Scientist: The target is an LppA-like lipoprotein: MGPEQARTEYLDIFTQIQALAPGDWTKVAPEAPGDVCDLPQGIEGTQFSFDSTRSVISEDQAEAIHKTVTEVFESKGLRVVQTQPSGANRDQTSTGFGDGKFSMQLGTSSFGTTLGGNTRCAPDPEGKFR

The starting minibinder is: MEIVFIMLIPQEDGDLKIIMKLPGGFVLRARLPEDEAKALYRELESLGSKRVSGMPLEDALELFREIKSEKRRYIRFERQ

In silico complex, binder last:
Amino acid sequence: MGPEQARTEYLDIFTQIQALAPGDWTKVAPEAPGDVCDLPQGIEGTQFSFDSTRSVISEDQAEAIHKTVTEVFESKGLRVVQTQPSGANRDQTSTGFGDGKFSMQLGTSSFGTTLGGNTRCAPDPEGKFR
Amino acid sequence: MEIVFIMLIPQEDGDLKIIMKLPGGFVLRARLPEDEAKALYRELESLGSKRVSGMPLEDALELFREIKSEKRRYIRFERQ
Repeated sequence: MGPEQARTEYLDIFTQIQALAPGDWTKVAPEAPGDVCDLPQGIEGTQFSFDSTRSVISEDQAEAIHKTVTEVFESKGLRVVQTQPSGANRDQTSTGFGDGKFSMQLGTSSFGTTLGGNTRCAPDPEGKFR
Repeated sequence: MEIVFIMLIPQEDGDLKIIMKLPGGFVLRARLPEDEAKALYRELESLGSKRVSGMPLEDALELFREIKSEKRRYIRFERQ
């Protein structure tokens, strides 16, 4: 899988999750360069990071979106780790982990809503995408 | 300075990814070992409590530049 496919893989899931809570999500720069990462045999790769935030959602919306996000992550073969709402701000996260150090996290709280993470590390020994 | 959001995203290798949104459209991104990331987070909390009395953004960020980074670990400051 090349860097462009790794980016598409991430952004397809990312935008699907944003659509679960339509709102004032901040824009991402989809052509932004990535960071160096390590692959087996000393091969250098590229790993992109994208994040977005939106305004706060209700407690009922947060409960629903964390459940649906878990289903989305699992349908993509990601392993999911969730926290329960905690503290006065009701901080709650759902994090999906995949092959190649793929990670994506939805966070909700009384301060707002976050979505972010990184793609899998994709081969890029010439650094074309860094 | 008011920190808008902090994201702490665990990585399977034990590192933490930090994404911190700051006023003025600035973003701090870091990937650090868990213990260093927790130390950075505690410093950010300490600065947050002091921000009622004020600390310039550049001074807060200078604390982060002292964190030693390794090849695949970083602290990066950028404007969105």

Colleague: Every structure and every gain, loss or tie here is computed rather than measured.

Scientist: The binder's Q11 hydrogen-bonds to target S103, and its R31 lies near the like-charged target K101. How's binding affected by Q11N with R31K?

Colleague: Negatively, the predictions say. The mutant has no reliably placed complex. The shorter asparagine may fall short of S103, while lysine keeps the repulsive charge.

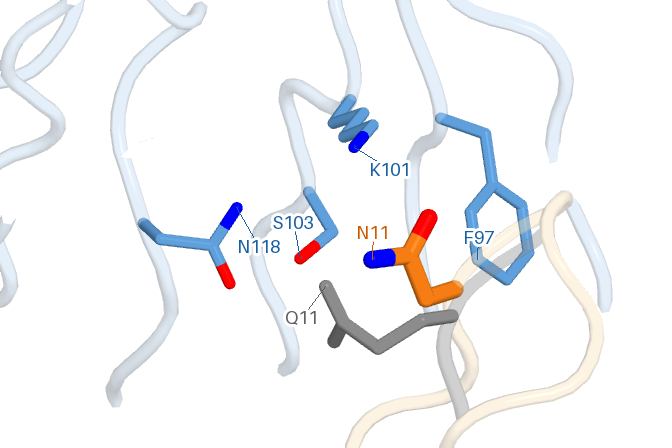
Q11N, old side chain gray and new orange, with target F97, K101, S103 and N118 in blue. In every panel, a dashed line is a polar contact in that particular model; the text goes by what most predictions agree on, which may be fewer bonds.

Scientist: Binder M7 rests on target T114, while binder K21 touches target T53 and salt-bridges to D51. Do M7A and K21E weaken the interaction?

Colleague: Yes, they are predicted to weaken it. No dependable binding arrangement emerges. Alanine probably gives up packing, and glutamate would face the negative D51.

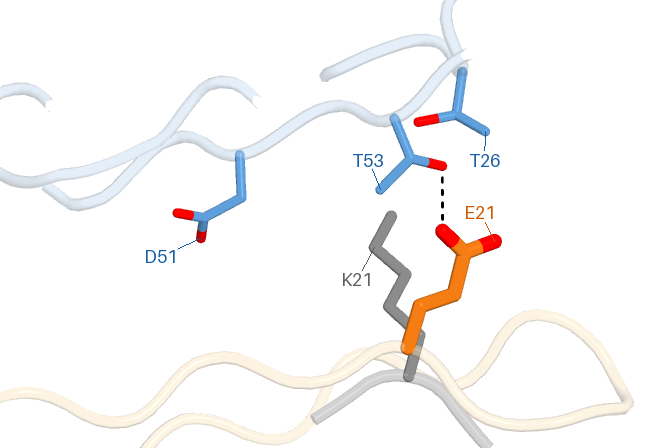
K21E beside target T26, D51 and T53.

Scientist: On the binder's fifth strand, R76 salt-bridges to target D35, and R79 has no lasting contact. Does R76K with R79K represent an improvement?

Colleague: Yes, a large predicted improvement, and both are kept. K76 retains the bridge as the binder shifts. Its I3 meets target F111, its R51 meets T83, and its S53 hydrogen-bonds to S109, though its P10 leaves F97. The repositioning may explain the gain, but neither replacement can be credited alone.

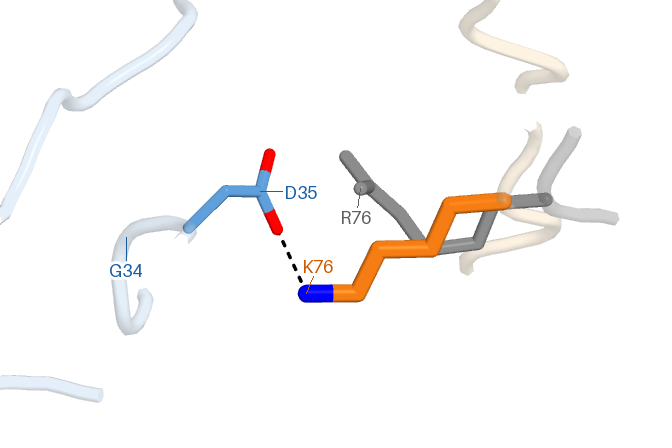
R76K beside target G34 and D35.

Scientist: Binder F5 nestles against target T53, F111, G112 and T114, while the binder's loop residue K50 has no regular partner. Does F5Y with K50E show enhanced affinity?

Colleague: No, predicted affinity is greatly diminished. Y5 keeps only T114, and contacts elsewhere with target F111, N118 and T83 disappear. The added hydroxyl, the reversed charge or both could be responsible.

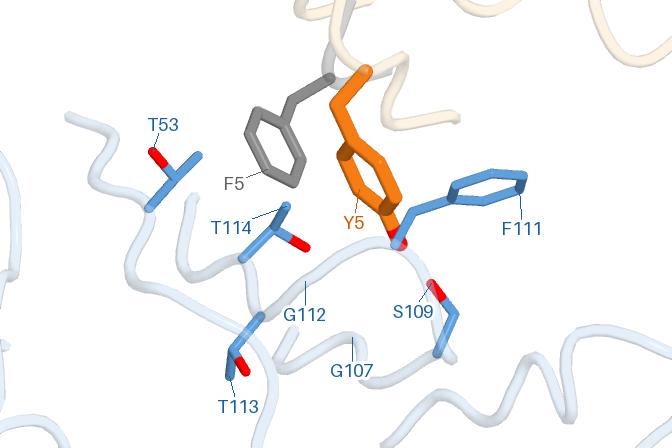
F5Y among target T53, F111, G112 and T114.

Scientist: Binder E12 salt-bridges to target R79 and touches F97. Binder R29 hydrogen-bonds to target S49 and pairs with D51. Might E12D with R29Q bind more poorly?

Colleague: Yes, much poorer binding is expected. The binder's placement becomes uncertain. Aspartate may be too short to reach R79, and glutamine has no charge to offer D51.

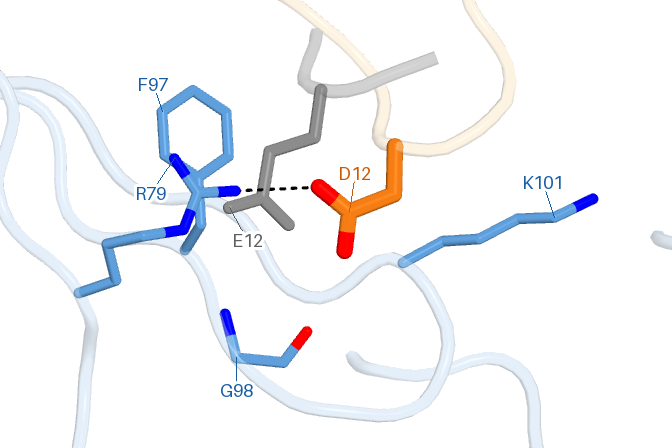
E12D near target R79, F97, G98 and K101.

Scientist: In the binder's loops, R51 leans on target T83 and E70 makes no persistent contact. Does R51H with E70A outperform the best design so far?

Colleague: Yes, it is predicted to, so both carry forward. H51 still touches T83, and binder K17 gains a hydrogen bond to target N118, while binder F5 leaves F111. These contacts don't clearly explain the gain.

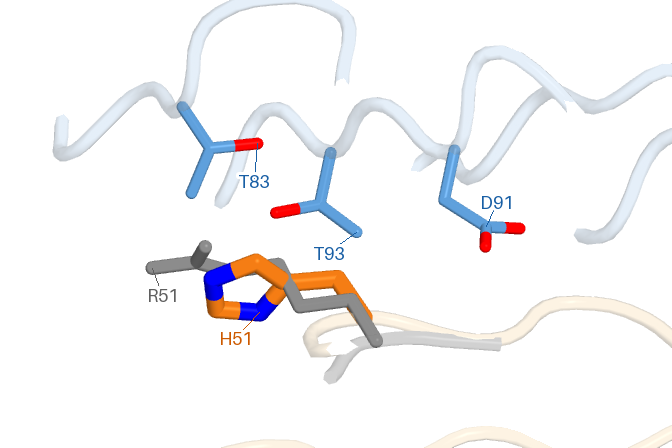
R51H near target T83, D91 and T93.

Scientist: Binder I19 sits against target D51, and binder Y74 grazes D35. How's binding affected by I19L with Y74F?

Colleague: It isn't, really, in the predictions, so neither is kept. L19 still meets D51 and F74 has no stable contact, suggesting tolerance for conservative replacements here.

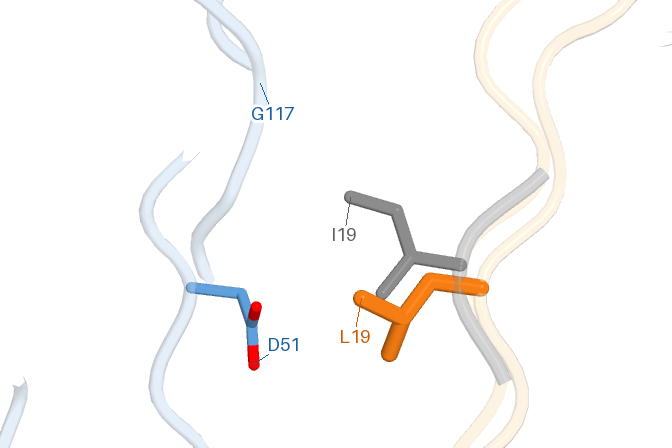
I19L beside target D51 and G117.

Scientist: Binder F5 now touches target T53, G112 and T114, and binder R29 touches target S49 and pairs with D51. Do F5Y and R29Y weaken the interaction?

Colleague: No, the modelled interaction is essentially unaffected, and neither is adopted. Y5 touches T53 and hydrogen-bonds to the target's F111 backbone. Y29 keeps S49 and hydrogen-bonds to D51. The new bonds may offset the lost salt bridge.

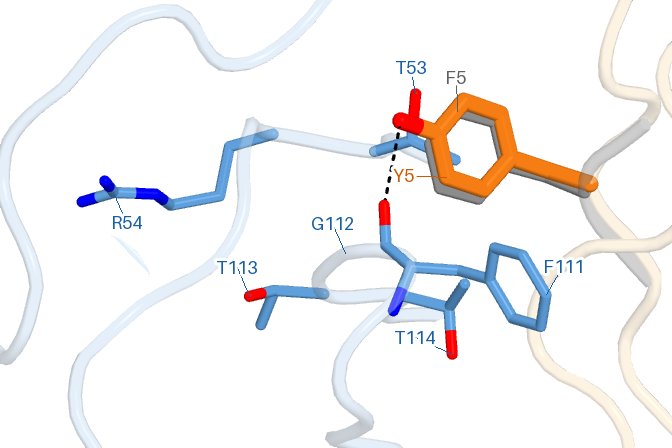
F5Y near target T53, F111, G112 and T114.

Scientist: Binder E12 pairs with target R79 and touches F97, while binder K76 pairs with D35. Does E12L with K76L improve binding?

Colleague: No, a severe regression is predicted. There is no trustworthy complex to inspect, but leucine can form neither salt bridge, a likely cause.

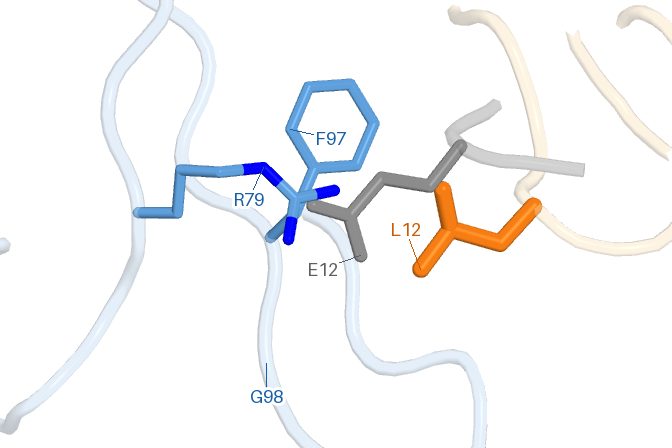
E12L beside target R79, F97 and G98.

Scientist: Take binder F5, against target T53, G112 and T114, and binder Y74, just brushing D35. Does F5T with Y74N enhance affinity?

Colleague: No, computed affinity is diminished. T5 reaches only T53, and N74 finds no regular partner. Threonine probably covers too little of the surface that the ring occupied, though its effect isn't isolated.

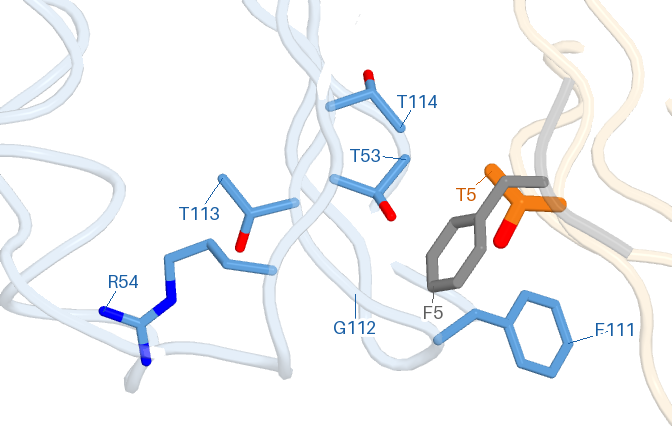
F5T among target T53, F111, G112 and T114.

Scientist: On the binder's first strand, I9 rests on target Q105, and P10 skims F97 and Q105. Might I9Q with P10M bind more poorly?

Colleague: Yes, far poorer binding is expected. Q9 keeps Q105 and M10 skims F97, but packing elsewhere against target L115, N118 and S49 is lost. Removing proline's rigidity or isoleucine's hydrophobic surface may unsettle the strand.

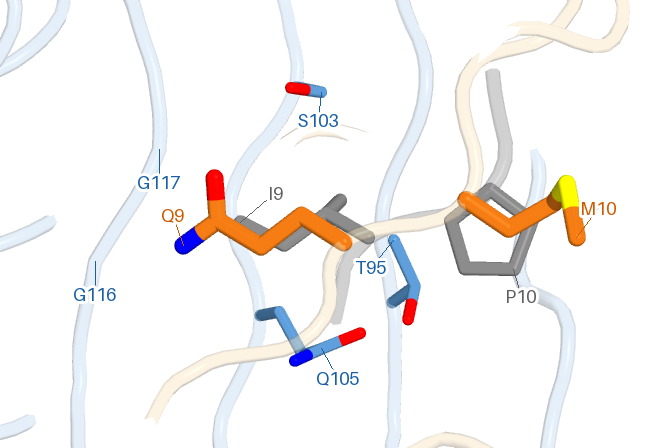
I9Q and P10M near target T95, S103, Q105 and G116.

Scientist: Binder K21 hydrogen-bonds to target T26, pairs with D51 and touches T53. Binder K76 pairs with D35. Does K21I with K76E outperform the best design so far?

Colleague: No, it underperforms in the predictions. I21 merely lies against D51 and T53, and E76 lets go of D35. Those target aspartates probably prefer positive partners.

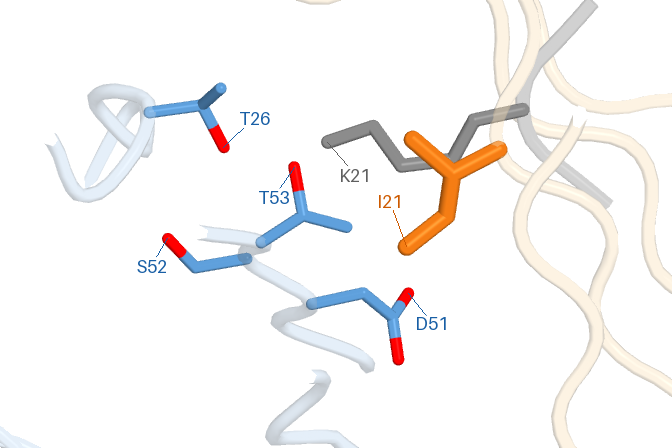
K21I beside target T26, D51, S52 and T53.

Scientist: Binder I9 touches target Q105, while binder S53 hydrogen-bonds to target S109 and touches T114. How's binding affected by I9Y with S53T?

Colleague: Negatively, by prediction. Y9 adds a hydrogen bond to target D51 and contact with G116 and G117. The new threonine adds target D91, G107 and T108. However, binder D13 and K21 lose their salt bridges to K101 and D51, which may outweigh those additions.

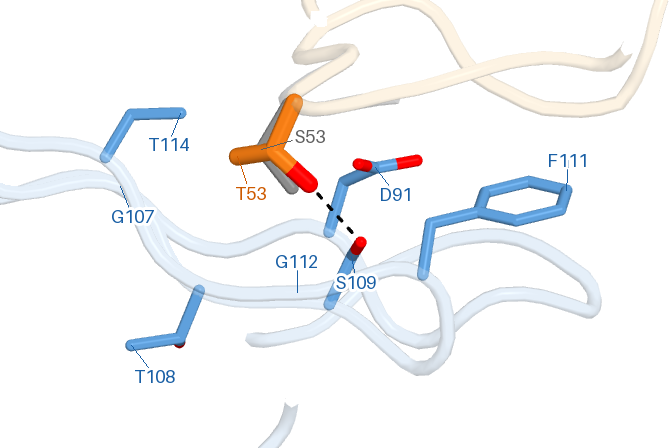
S53T among target D91, G107, T108, S109 and T114.

Scientist: On the binder's second strand, I19 touches target D51, and K21 engages T26, D51 and T53. Do I19V and K21R weaken the interaction?

Colleague: No, predicted binding is essentially unchanged, and the mutant is set aside. V19 still touches D51, and R21 keeps only the D51 salt bridge, suggesting that charge is what matters most there.

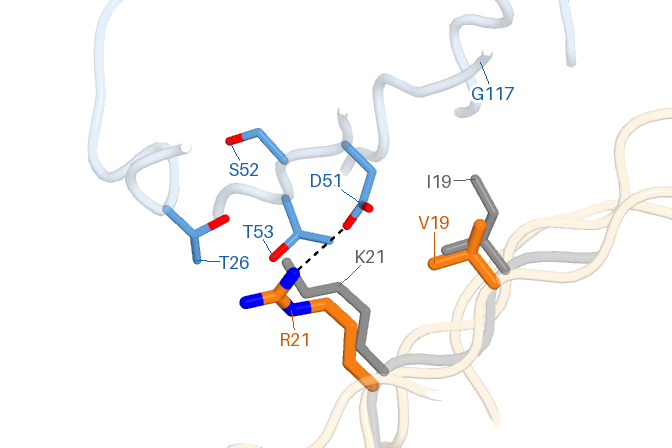
K21R and I19V near target T26, D51, T53 and G117.

Scientist: Binder M7 lies across target D51, T114 and L115, and binder I9 against Q105. Is M7Y with I9W an improvement?

Colleague: No, a large computed regression. Y7 touches target D51, T53 and T114. W9 covers Q105, G116 and G117, hydrogen-bonding to the G116 backbone. But binder K17, I19 and R29 lose contacts, so the bulky rings may displace their neighbors.

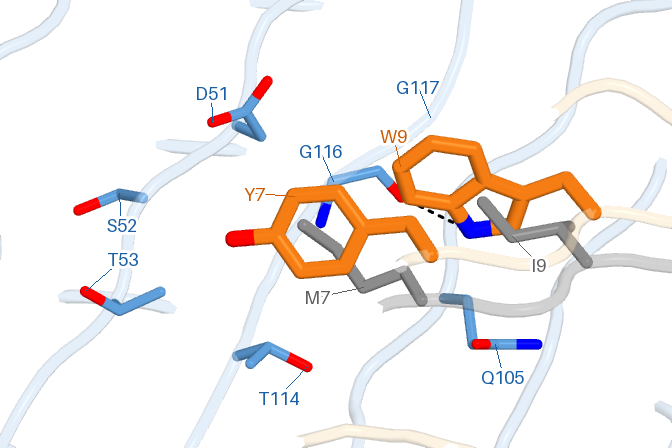
M7Y and I9W near target D51, T53, Q105, T114 and G116.

Scientist: Binder E12 engages target R79 and F97, and binder M55 grazes F111. Does E12Q with M55A show enhanced affinity?

Colleague: No, modelled affinity falls sharply. Q12 keeps F97 and hydrogen-bonds to the target's G98 backbone, but loses the R79 salt bridge. Every mutant replacing E12 fares much worse, which implicates that bridge, although each carries another replacement.

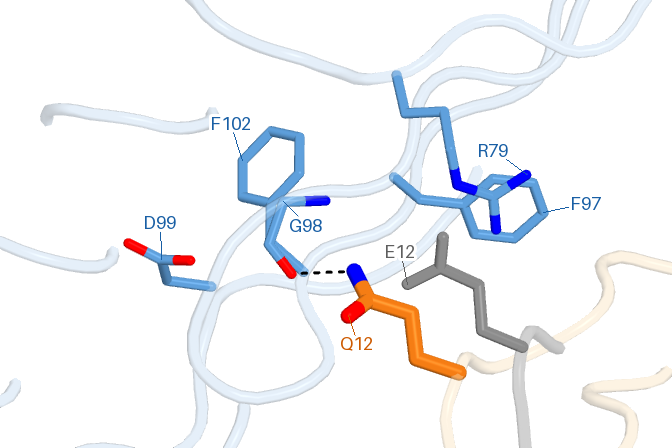
E12Q beside target R79, F97 and G98.

Scientist: With binder I19 against target D51 and binder M55 skimming F111, might I19V with M55V bind more poorly?

Colleague: No, it is expected to bind better, and both are kept. V19 retains D51, while V55 has no lasting contact. Binder L47 and G48 gain backbone hydrogen bonds to target N89 and A88, and binder F5 regains F111, though some packing elsewhere goes. Engaging that target loop may explain the gain. I19V was neutral alongside K21R, which hints at a role for M55V without isolating it.

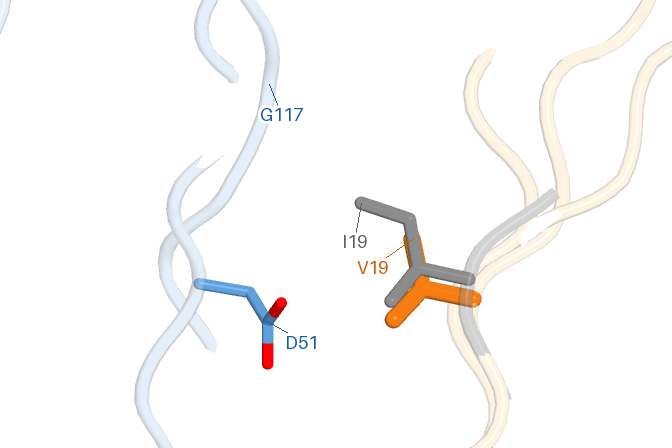
I19V beside target D51 and G117.

Scientist: Binder F5 now meets target T53, F111 and G112, while L40, in the binder's helix, has no regular target contact. Does F5Y with L40F outperform the best design so far?

Colleague: No, it is predicted to underperform. Y5 adds target T114 and a hydrogen bond to the F111 backbone, and F40 stays uninvolved. The backbone bonds to target A88 and N89 vanish, probably a costly trade.

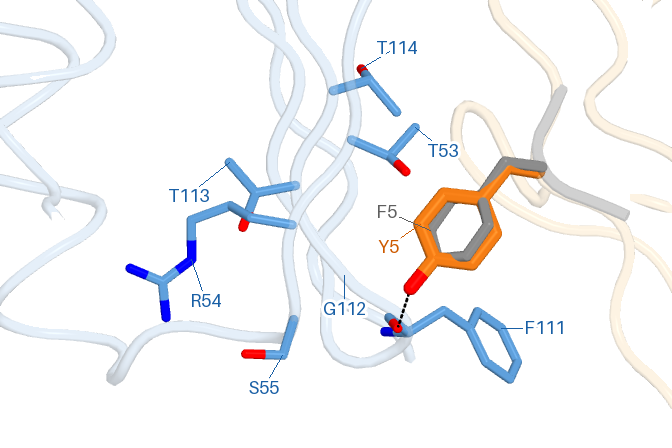
F5Y beside target T53, F111, G112 and T114.

Scientist: Binder F5 has those same partners, and binder R31 remains near target K101. How's binding affected by F5Y with R31Q?

Colleague: Negatively, as modelled. Q31 removes the like-charge pairing without gaining a contact. Y5 again bonds to the F111 backbone while the bonds to target A88 and N89 go, suggesting that tyrosine draws this design away from that loop.

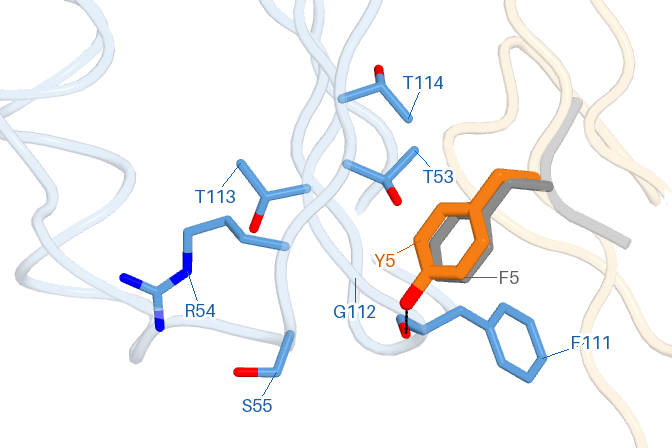
F5Y with target T53, F111, G112 and T114.

Scientist: Which design is best overall?

Colleague: The one carrying I19V, R51H, M55V, E70A, R76K and R79K, with a confidently modelled interface and far better predicted binding than the start: MEIVFIMLIPQEDGDLKIVMKLPGGFVLRARLPEDEAKALYRELESLGSKHVSGVPLEDALELFREIKSAKRRYIKFEKQ

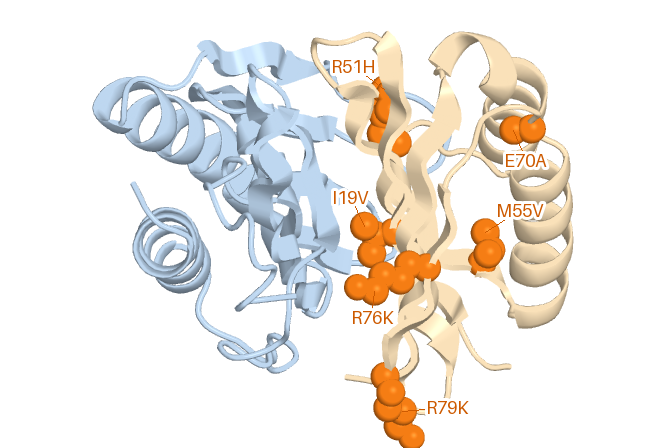
The final complex, target pale blue and binder pale orange, with side chains that differ from the start as orange spheres.

Scientist: What does this target want from a binder?

Colleague: The predictions favor matched charges around modest hydrophobic packing, though paired replacements leave individual roles uncertain. The binder does best with glutamate at 12 for target R79, and keeps aspartate at 13 for K101. Positive side chains at 21 and 29 suit target D51, although tyrosine at 29 appears tolerable, and lysine at 76 suits target D35.

Along the binder's first strand, the favored residues are phenylalanine at 5 against target T53, F111 and G112, methionine at 7 against D51 and T114, isoleucine at 9 against Q105, proline at 10, and glutamine at 11 for S103. An aliphatic side chain as small as valine suffices at 19. The backbone of binder residues 47 to 52 holds target A88, N89 and D91.

The predictions discourage removing or reversing the charges at 12, 21 and 76, putting large rings at 7 and 9, and shrinking or hydroxylating F5. Added contacts often fail to help when established salt bridges or backbone hydrogen bonds are lost in exchange.